Researcher: The target is a bacterial DUF695 domain-containing protein.

Target sequence: MPEHALIAHFKLSDAGFGTPAERQDFMSLEPKLEAALKASGVGLFDGNEFGDGECVWYMYGPDADALFRVAEPIIREGRPRPGSFVVKRRGAPGDPEAKEETVQL

Starting binder: MTFILPENPENVRVITPRNPETIGERVSEHPDQDNIVIFEGVTVSEAELRELLKNFDIDRIEIVFQ

This is the structural model for those sequences.
Amino acid sequence: MPEHALIAHFKLSDAGFGTPAERQDFMSLEPKLEAALKASGVGLFDGNEFGDGECVWYMYGPDADALFRVAEPIIREGRPRPGSFVVKRRGAPGDPEAKEETVQL
Amino acid sequence: MTFILPENPENVRVITPRNPETIGERVSEHPDQDNIVIFEGVTVSEAELRELLKNFDIDRIEIVFQ
């Protein structure tokens, strides 16, 4: 299990799952994101979530900063709405010493 | 990818994981809400998924195989 995560939160146009077009737009970018993470060797893509007015992308690897460096251009292709943000988790899930940093988009 | 969404989005979260070994962690990010988890996996058996989720309140989790 990689120790770091990058979790990108995209604010949607409604308080639920977004429009079908929004969902398709995010899902259509995922193959590009997955390929970029794999080609660079920084980590892996672990899929999405939709709910509570957000789409979320999960990525795991040994270095959250490296994850963000590779993922950021593709995150920006998603044209994040005001209120979107990324969480860098520096440590394993459940580790009391793990630190989280929030980056506003 | 296309999946069927619940009609009422209130207190619902739809999760589409890529890796079986991280499903527990994805669910644990949402500990205090009524949540519905929709899982799309062709390589994970129902029995294996139930084992991965055994420590969660399964009444709040919906599993969808596609």
């Amino acid at each position: 299990m990689p120790e770091h995560a990058l979790i990108a939160h995209f604010k949607l146009s409604d308080a639920g799952f977004g429009t079908p077009a929004e969902r398709q737009d995010f899902m259509s970018l995922e193959p590009k994101l997955e390929a970029a993470l794999k080609a660079s060797g920084v980590g892996l893509f672990d899929g999405n979530e939709f709910g509570d007015g957000e789409c979320v992308w999960y990525m795991y690897g040994p270095d959250a900063d490296a994850l963000f460096r590779v993922a950021e251009p593709i995150i920006r292709e998603g044209r994040p709405r005001p209120g979107s943000f990324v969480v860098k988790r520096r440590g394993a899930p459940g580790d009391p010493e793990a630190k989280e940093e929030t980056v506003q988009l | 990818m296309t999946f069927i969404l619940p009609e009422n989005p209130e207190n619902v979260r739809v999760i589409t994981p890529r890796n079986p070994e991280t499903i527990g962690e994805r669910v644990s990010e949402h500990p205090d809400q009524d949540n519905i988890v929709i899982f799309e996996g062709v390589t994970v058996s129902e029995a294996e998924l139930r084992e991965l989720l055994k420590n969660f309140d399964i009444d709040r989790i919906e599993i969808v195989f596609q």

Modeller: All structures and binding effects discussed here are predicted, not measured.

Researcher: What does L5F do, in the binder's opening loop?

Modeller: The modelled interface improves greatly. Leucine lies against target F17 and R23; phenylalanine keeps both and also reaches target F50, while binder R13 gains contact with target G51. The larger ring probably fills this aromatic patch better. This design becomes the current lead.

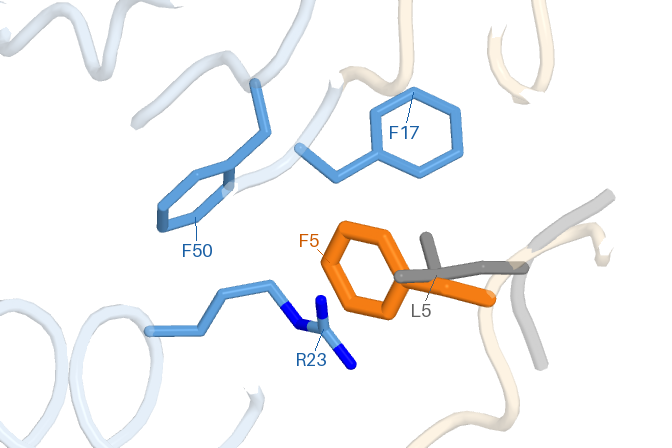
L5F beside target F17, R23 and F50, with the old side chain gray, the new one orange and target residues blue. The close-ups each come from a single predicted structure, whose polar contacts are dashed; some don't hold up in repeat predictions, and the text doesn't count them.

Researcher: Suppose we add N19R in a loop and E25R in the first helix?

Modeller: That pair is predicted to be very harmful, and the binder has no reliable placement. In the current lead, N19 hydrogen-bonds to target D46 and the F45 backbone, and binder E25 forms a salt bridge with target R89. Arginine may be too long for the first site and repelled at the second.

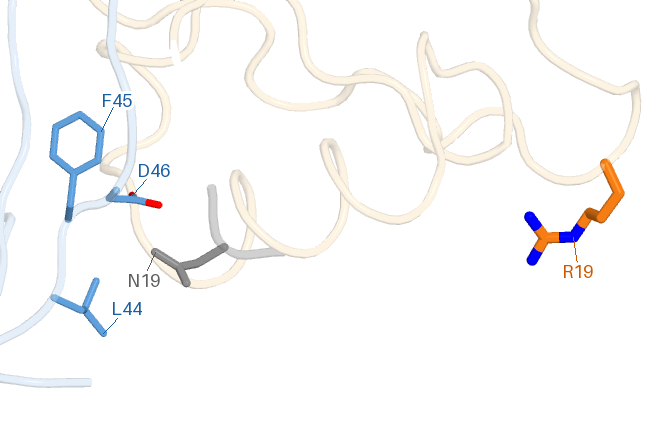
N19R, overlaid on the earlier design's pose, with target L44, F45 and D46.

Researcher: And N19R with E46D, in the binder's second helix?

Modeller: The modelled interface deteriorates sharply, again without a trustworthy pose. Binder E46 has no stable contact to lose, so suspicion falls on replacing N19 and its hydrogen bonds, although this step does not isolate it.

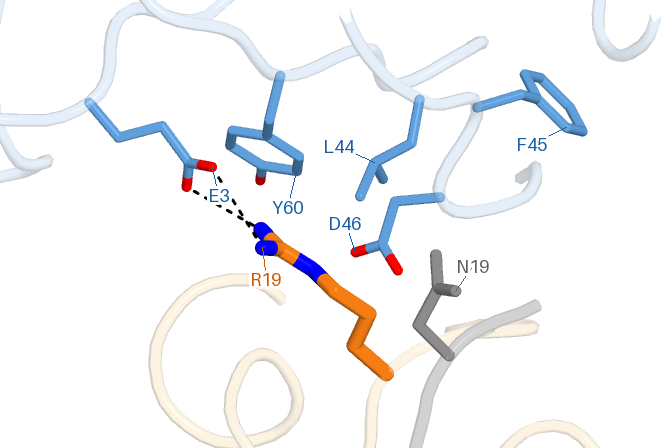
N19R with target E3, L44, F45, D46 and Y60.

Researcher: What about two loop mutations, F5Y and R18I?

Modeller: Together they are predicted to be very harmful. Tyrosine keeps the phenylalanine's partners. Isoleucine still rests against target F45 and D46, but lacks the arginine's salt bridge to target E34 and its backbone hydrogen bond to D46. Those losses plausibly outweigh new contacts made by binder E29 and H30.

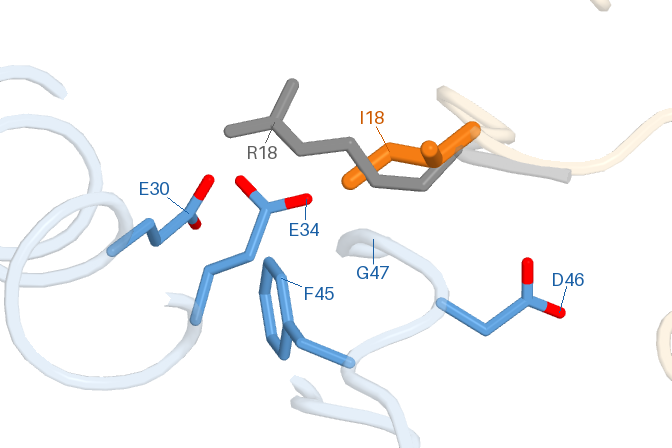
R18I with target E30, E34, F45, D46 and G47.

Researcher: How does M1Q fare, at the binder's N-terminus?

Modeller: It is predicted to be harmless, leaving things about the same. Neither methionine nor glutamine engages the target consistently there. The mutation is not carried forward.

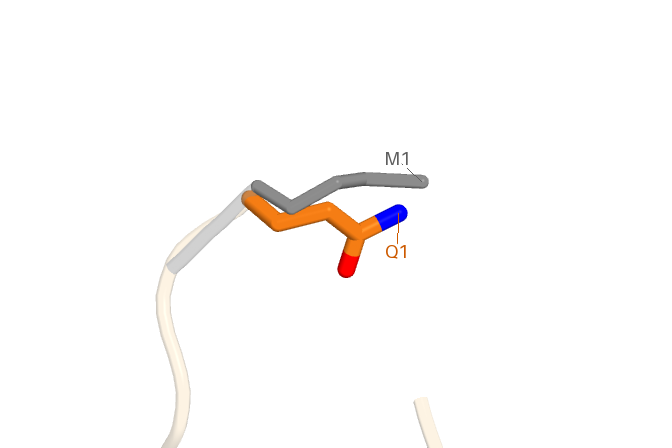
M1Q, with no target residue near enough to draw.

Researcher: What happens with V14M and T16S in the first strand?

Modeller: The modelled interface deteriorates severely, and no dependable pose emerges. In the current lead, V14 and T16 pair backbone to backbone with target F50 and N48. Both are beta-branched, a shape that favors strands, so replacing them together may loosen that pairing.

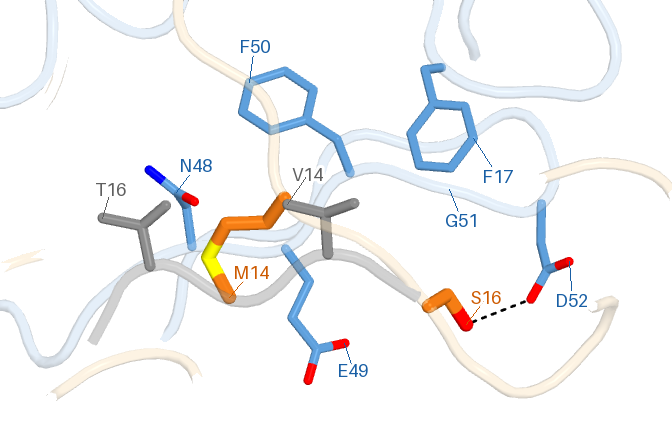
V14M and T16S with target F17, N48, E49, F50, G51 and D52.

Researcher: And reversing a charge in the first helix with E29K?

Modeller: It is predicted to be very harmful, leaving the binder's placement uncertain. Binder E29 only grazes target Y58 and P93, so its contacts do not explain the size of the effect. Repulsion from target R89 is one possibility.

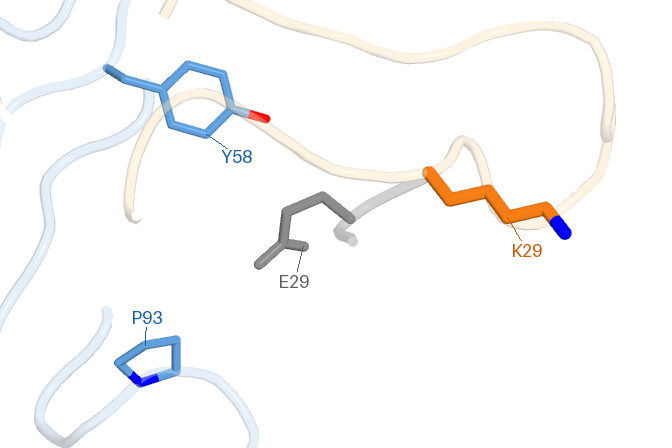
E29K, overlaid on the earlier design's pose, with target Y58 and P93.

Researcher: What do F5M and P9L do to the opening loop?

Modeller: The modelled interface deteriorates greatly. Methionine retains target F17 but gives up R23 and F50, and leucine loses the proline's contacts with target G16 and F17. Binder F3 takes up contact with the aromatic patch, apparently without compensating. Either the lost ring or a more flexible loop could be responsible.

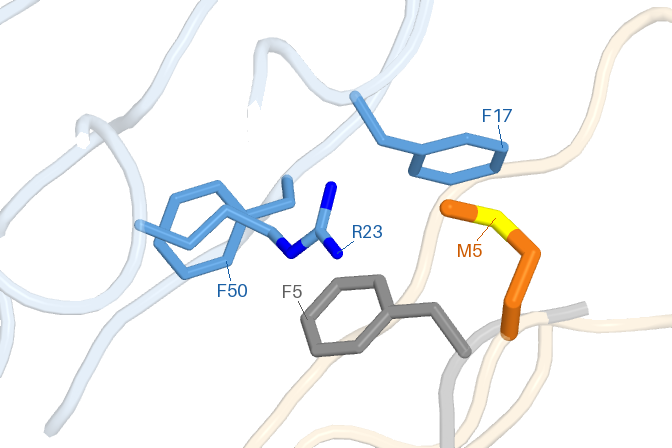
F5M with target F17, R23 and F50.

Researcher: How about V14L in the first strand with R26H in the first helix?

Modeller: The combination is predicted to be harmful. Leucine preserves the valine's contacts. Binder R26 forms salt bridges with target D46 and E49 and hydrogen-bonds to the target backbone, whereas histidine manages only a hydrogen bond to D46 and contact with target Y58. A shorter, mostly neutral side chain seems a poorer match for this acidic patch.

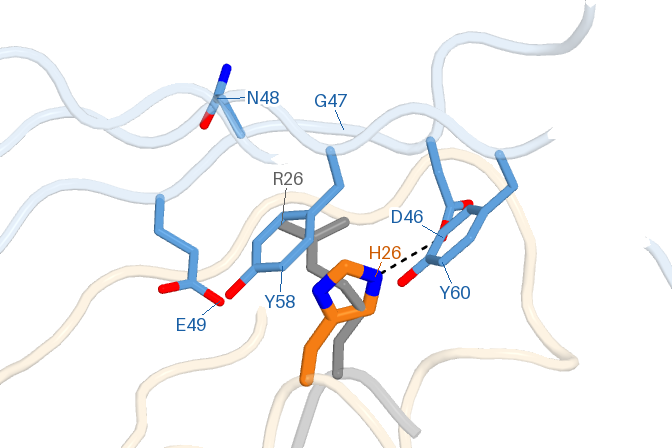
R26H with target D46, G47, N48, E49, Y58 and Y60.

Researcher: And R26M, together with Q33N in the following loop?

Modeller: Here the modelled interface deteriorates sharply. Methionine lies against target D46, G47 and Y58 but cannot make the arginine's salt bridges. Binder N19 also loses its bonds to D46, and position 33 loses a faint contact with target D52. Nonpolar bulk appears to be a poor substitute for this polar network.

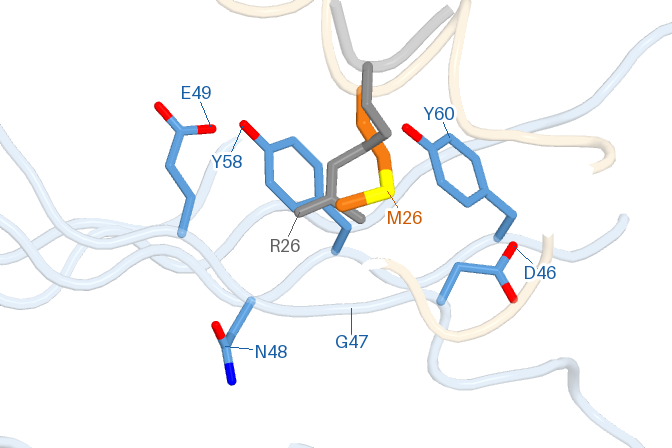
R26M with target D46, G47, N48, E49, Y58 and Y60.

Researcher: What if F5L restores the original leucine, alongside T16S?

Modeller: That is predicted to be very harmful, with no convincing bound arrangement. It undoes the first step's gain by removing the ring that reaches target F50. Since the starting binder does find a pose with leucine, serine opposite target N48 may add to the damage.

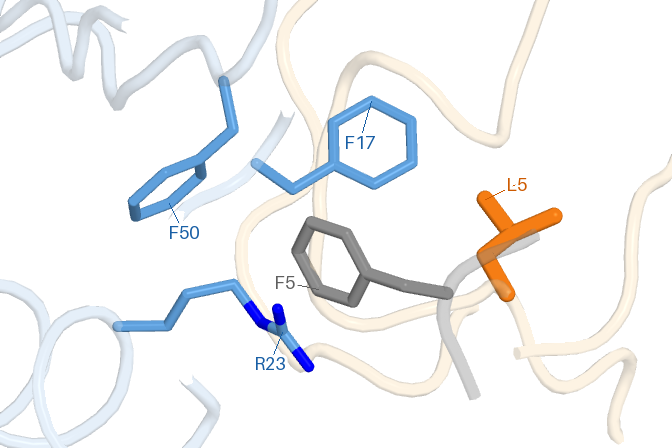
F5L, overlaid on the earlier design's pose, with target F17, R23 and F50.

Researcher: What comes of pairing F5Y with R18N?

Modeller: The modelled interface deteriorates by a wide margin. Tyrosine again holds the same partners. Asparagine keeps the backbone bond to target D46, but loses the E34 salt bridge and the F45 contact. Both replacements of binder R18 sacrifice that bridge, which suggests it matters, though both come with F5Y.

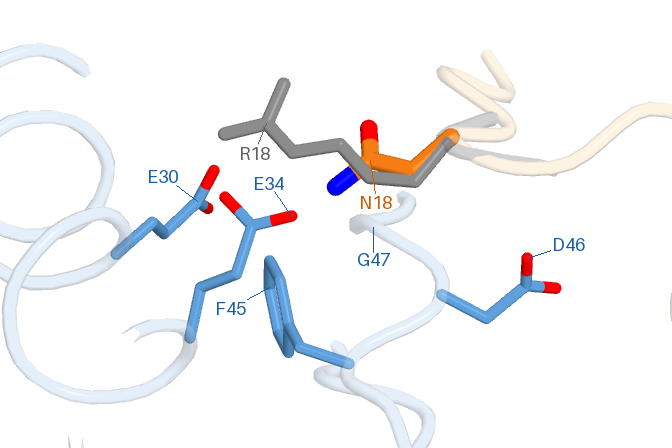
R18N with target E30, E34, F45, D46 and G47.

Researcher: And T16N in the strand with E25I in the helix?

Modeller: They are predicted to be very harmful, and the binder cannot be placed with confidence. In the current lead, T16 hydrogen-bonds to target N48, and binder E25 pairs with target R89. Asparagine favors strands less than threonine, and isoleucine has no charge, so either could contribute.

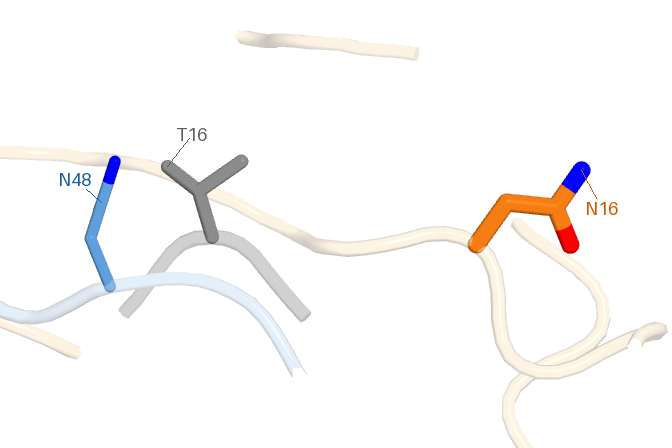
T16N, overlaid on the earlier design's pose, with target N48.

Researcher: What about H30Y in a loop and F39H in the second strand?

Modeller: The modelled interface deteriorates greatly, and the contacts do not show why. Tyrosine touches and hydrogen-bonds to target E49 just as histidine does, while position 39 has no lasting target contact either way. Losing a hydrophobic phenylalanine might disturb the binder's own fold.

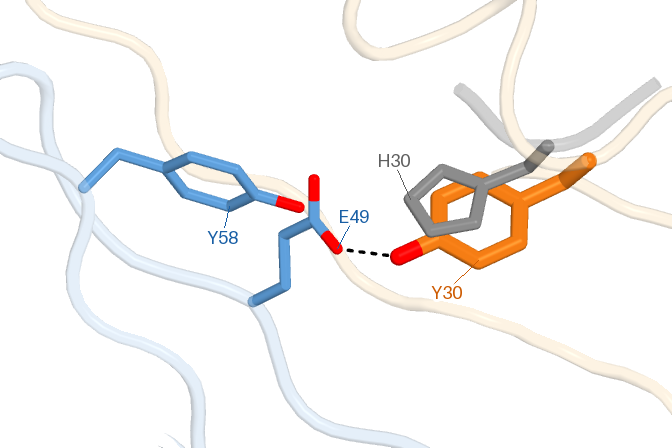
H30Y with target E49 and Y58.

Researcher: How do I15L and P17I fare in the first strand?

Modeller: The modelled interface improves greatly. Their own contacts hardly change: position 15 still lies against target E49, and position 17 still brushes target D46. Between them, binder T16 gains packing and another hydrogen bond with target N48. Binder R13 gains a bond to the target G51 backbone, though it and binder N19 lose some packing.

Proline fits poorly in regular strands, so isoleucine may help this one align, but neither mutation is tested alone. Both join L5F in the current lead.

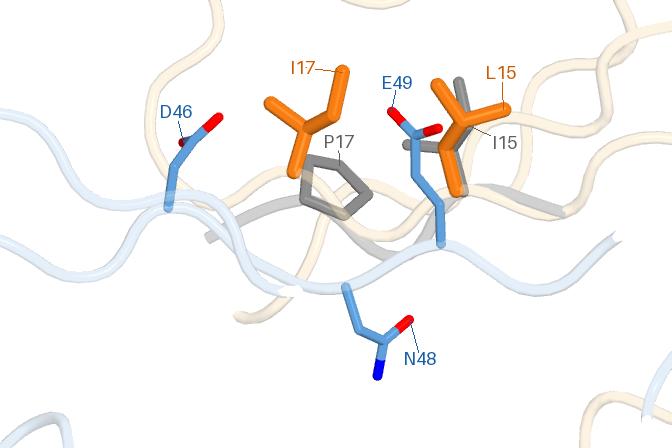
I15L and P17I with target D46, N48 and E49.

Researcher: On that background, what does N19R do alone?

Modeller: It is predicted to be very harmful, with no reliable pose. Binder N19 touches target L44 and hydrogen-bonds to target D46 through both backbone and side chain. This step isolates the mutation, and suggests that a compact polar fit matters more here than a charge complementary to D46.

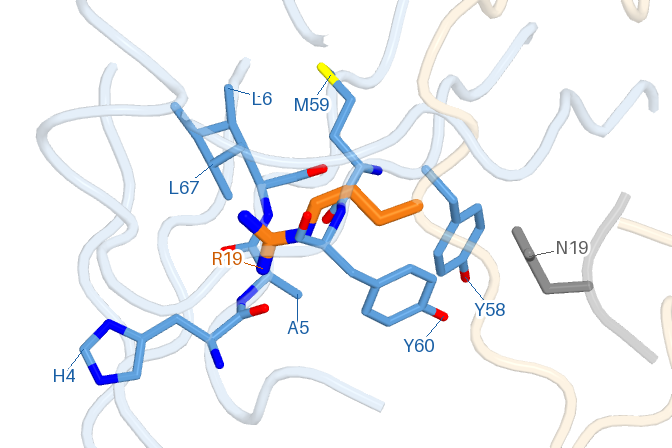
N19R, overlaid on the earlier design's pose, with target H4, A5, L6, Y58, M59, Y60 and L67.

Researcher: And T16S with the loop mutation Q33S?

Modeller: The modelled interface deteriorates. Serine at 16 keeps the hydrogen bonds to target N48 but loses the packing, presumably for want of threonine's methyl group. At 33, the shorter side chain no longer hydrogen-bonds to target D52. Binder R26 also loses its salt bridge with target E49, and new contacts with target M27 apparently do not compensate.

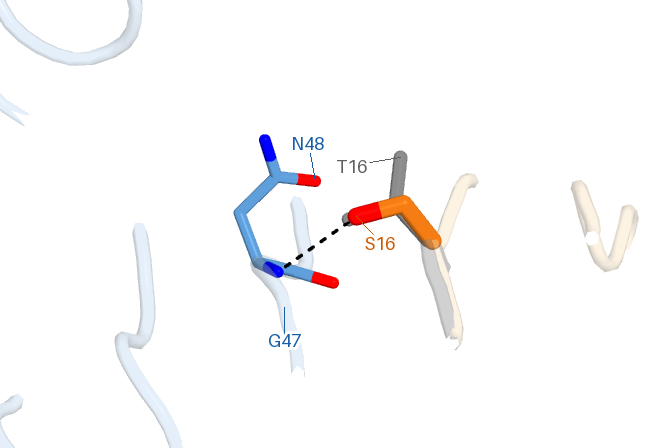
T16S with target G47 and N48.

Researcher: What about F5Y combined with R26K?

Modeller: This pair is predicted to be harmful. Tyrosine now touches only target F17, with binder F3 taking over R23 and F50. Lysine keeps the salt bridge to target D46 but loses the one to E49 and the bond to the N48 backbone. Arginine's broad, forked tip probably links partners that lysine cannot, though tyrosine may share the blame.

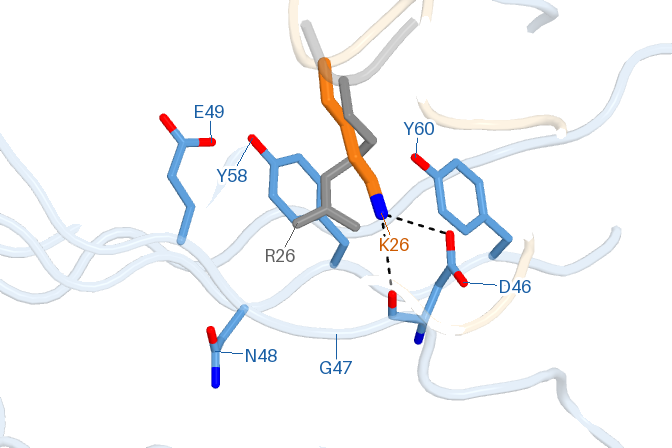
R26K with target D46, G47, N48, E49, Y58 and Y60.

Researcher: What does E25L do in the first helix?

Modeller: The modelled interface deteriorates severely, and the binder's position becomes uncertain. Binder E25 forms a salt bridge with target R89, hydrogen-bonds to target Y60 and rests against Y60 and P93. Leucine can supply neither polar interaction, which also fits the results for the pairs containing E25R and E25I.

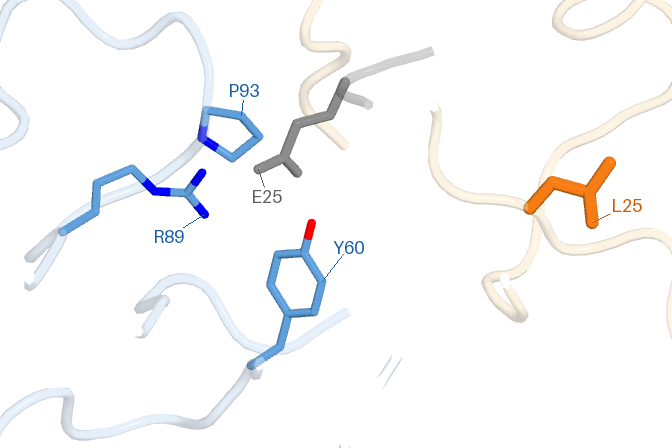
E25L, overlaid on the earlier design's pose, with target Y60, R89 and P93.

Researcher: Which design comes out best overall?

Modeller: The one carrying L5F, I15L and P17I. Its modelled interface improves greatly on the starting binder's and is predicted with confidence.

Final binder: MTFIFPENPENVRVLTIRNPETIGERVSEHPDQDNIVIFEGVTVSEAELRELLKNFDIDRIEIVFQ

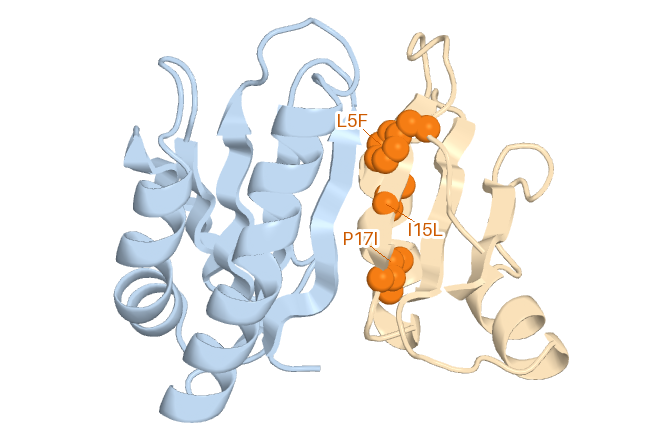
The whole final complex, with the target pale blue, the binder pale orange and the side chains changed by L5F, I15L and P17I as orange spheres.

Researcher: So what does this target want from a binder?

Modeller: The predictions favor a binder strand that pairs with the target backbone at N48 and F50, with valine at 14, threonine at 16, and leucine and isoleucine together at 15 and 17. Beside it, they favor phenylalanine at 5 against target F17, R23 and F50, with binder P6, P9 and V12 also gathered around F17.

Much of the remaining target surface is acidic, and the preferred design meets it with arginines: binder R13 at target E49, D52 and E54, binder R18 at target E34, and binder R26 across target D46 and E49. Positive charge is not favored everywhere, however. Position 19 suits a compact hydrogen-bonding asparagine, and position 25 a glutamate facing target R89 and Y60.

The clearest things to avoid, each predicted to be very harmful alone, are arginine at 19, leucine at 25 and lysine at 29. Paired mutations argue more tentatively against replacing binder R18 or R26, trimming T16 to serine, or disturbing F5, P9 and F39.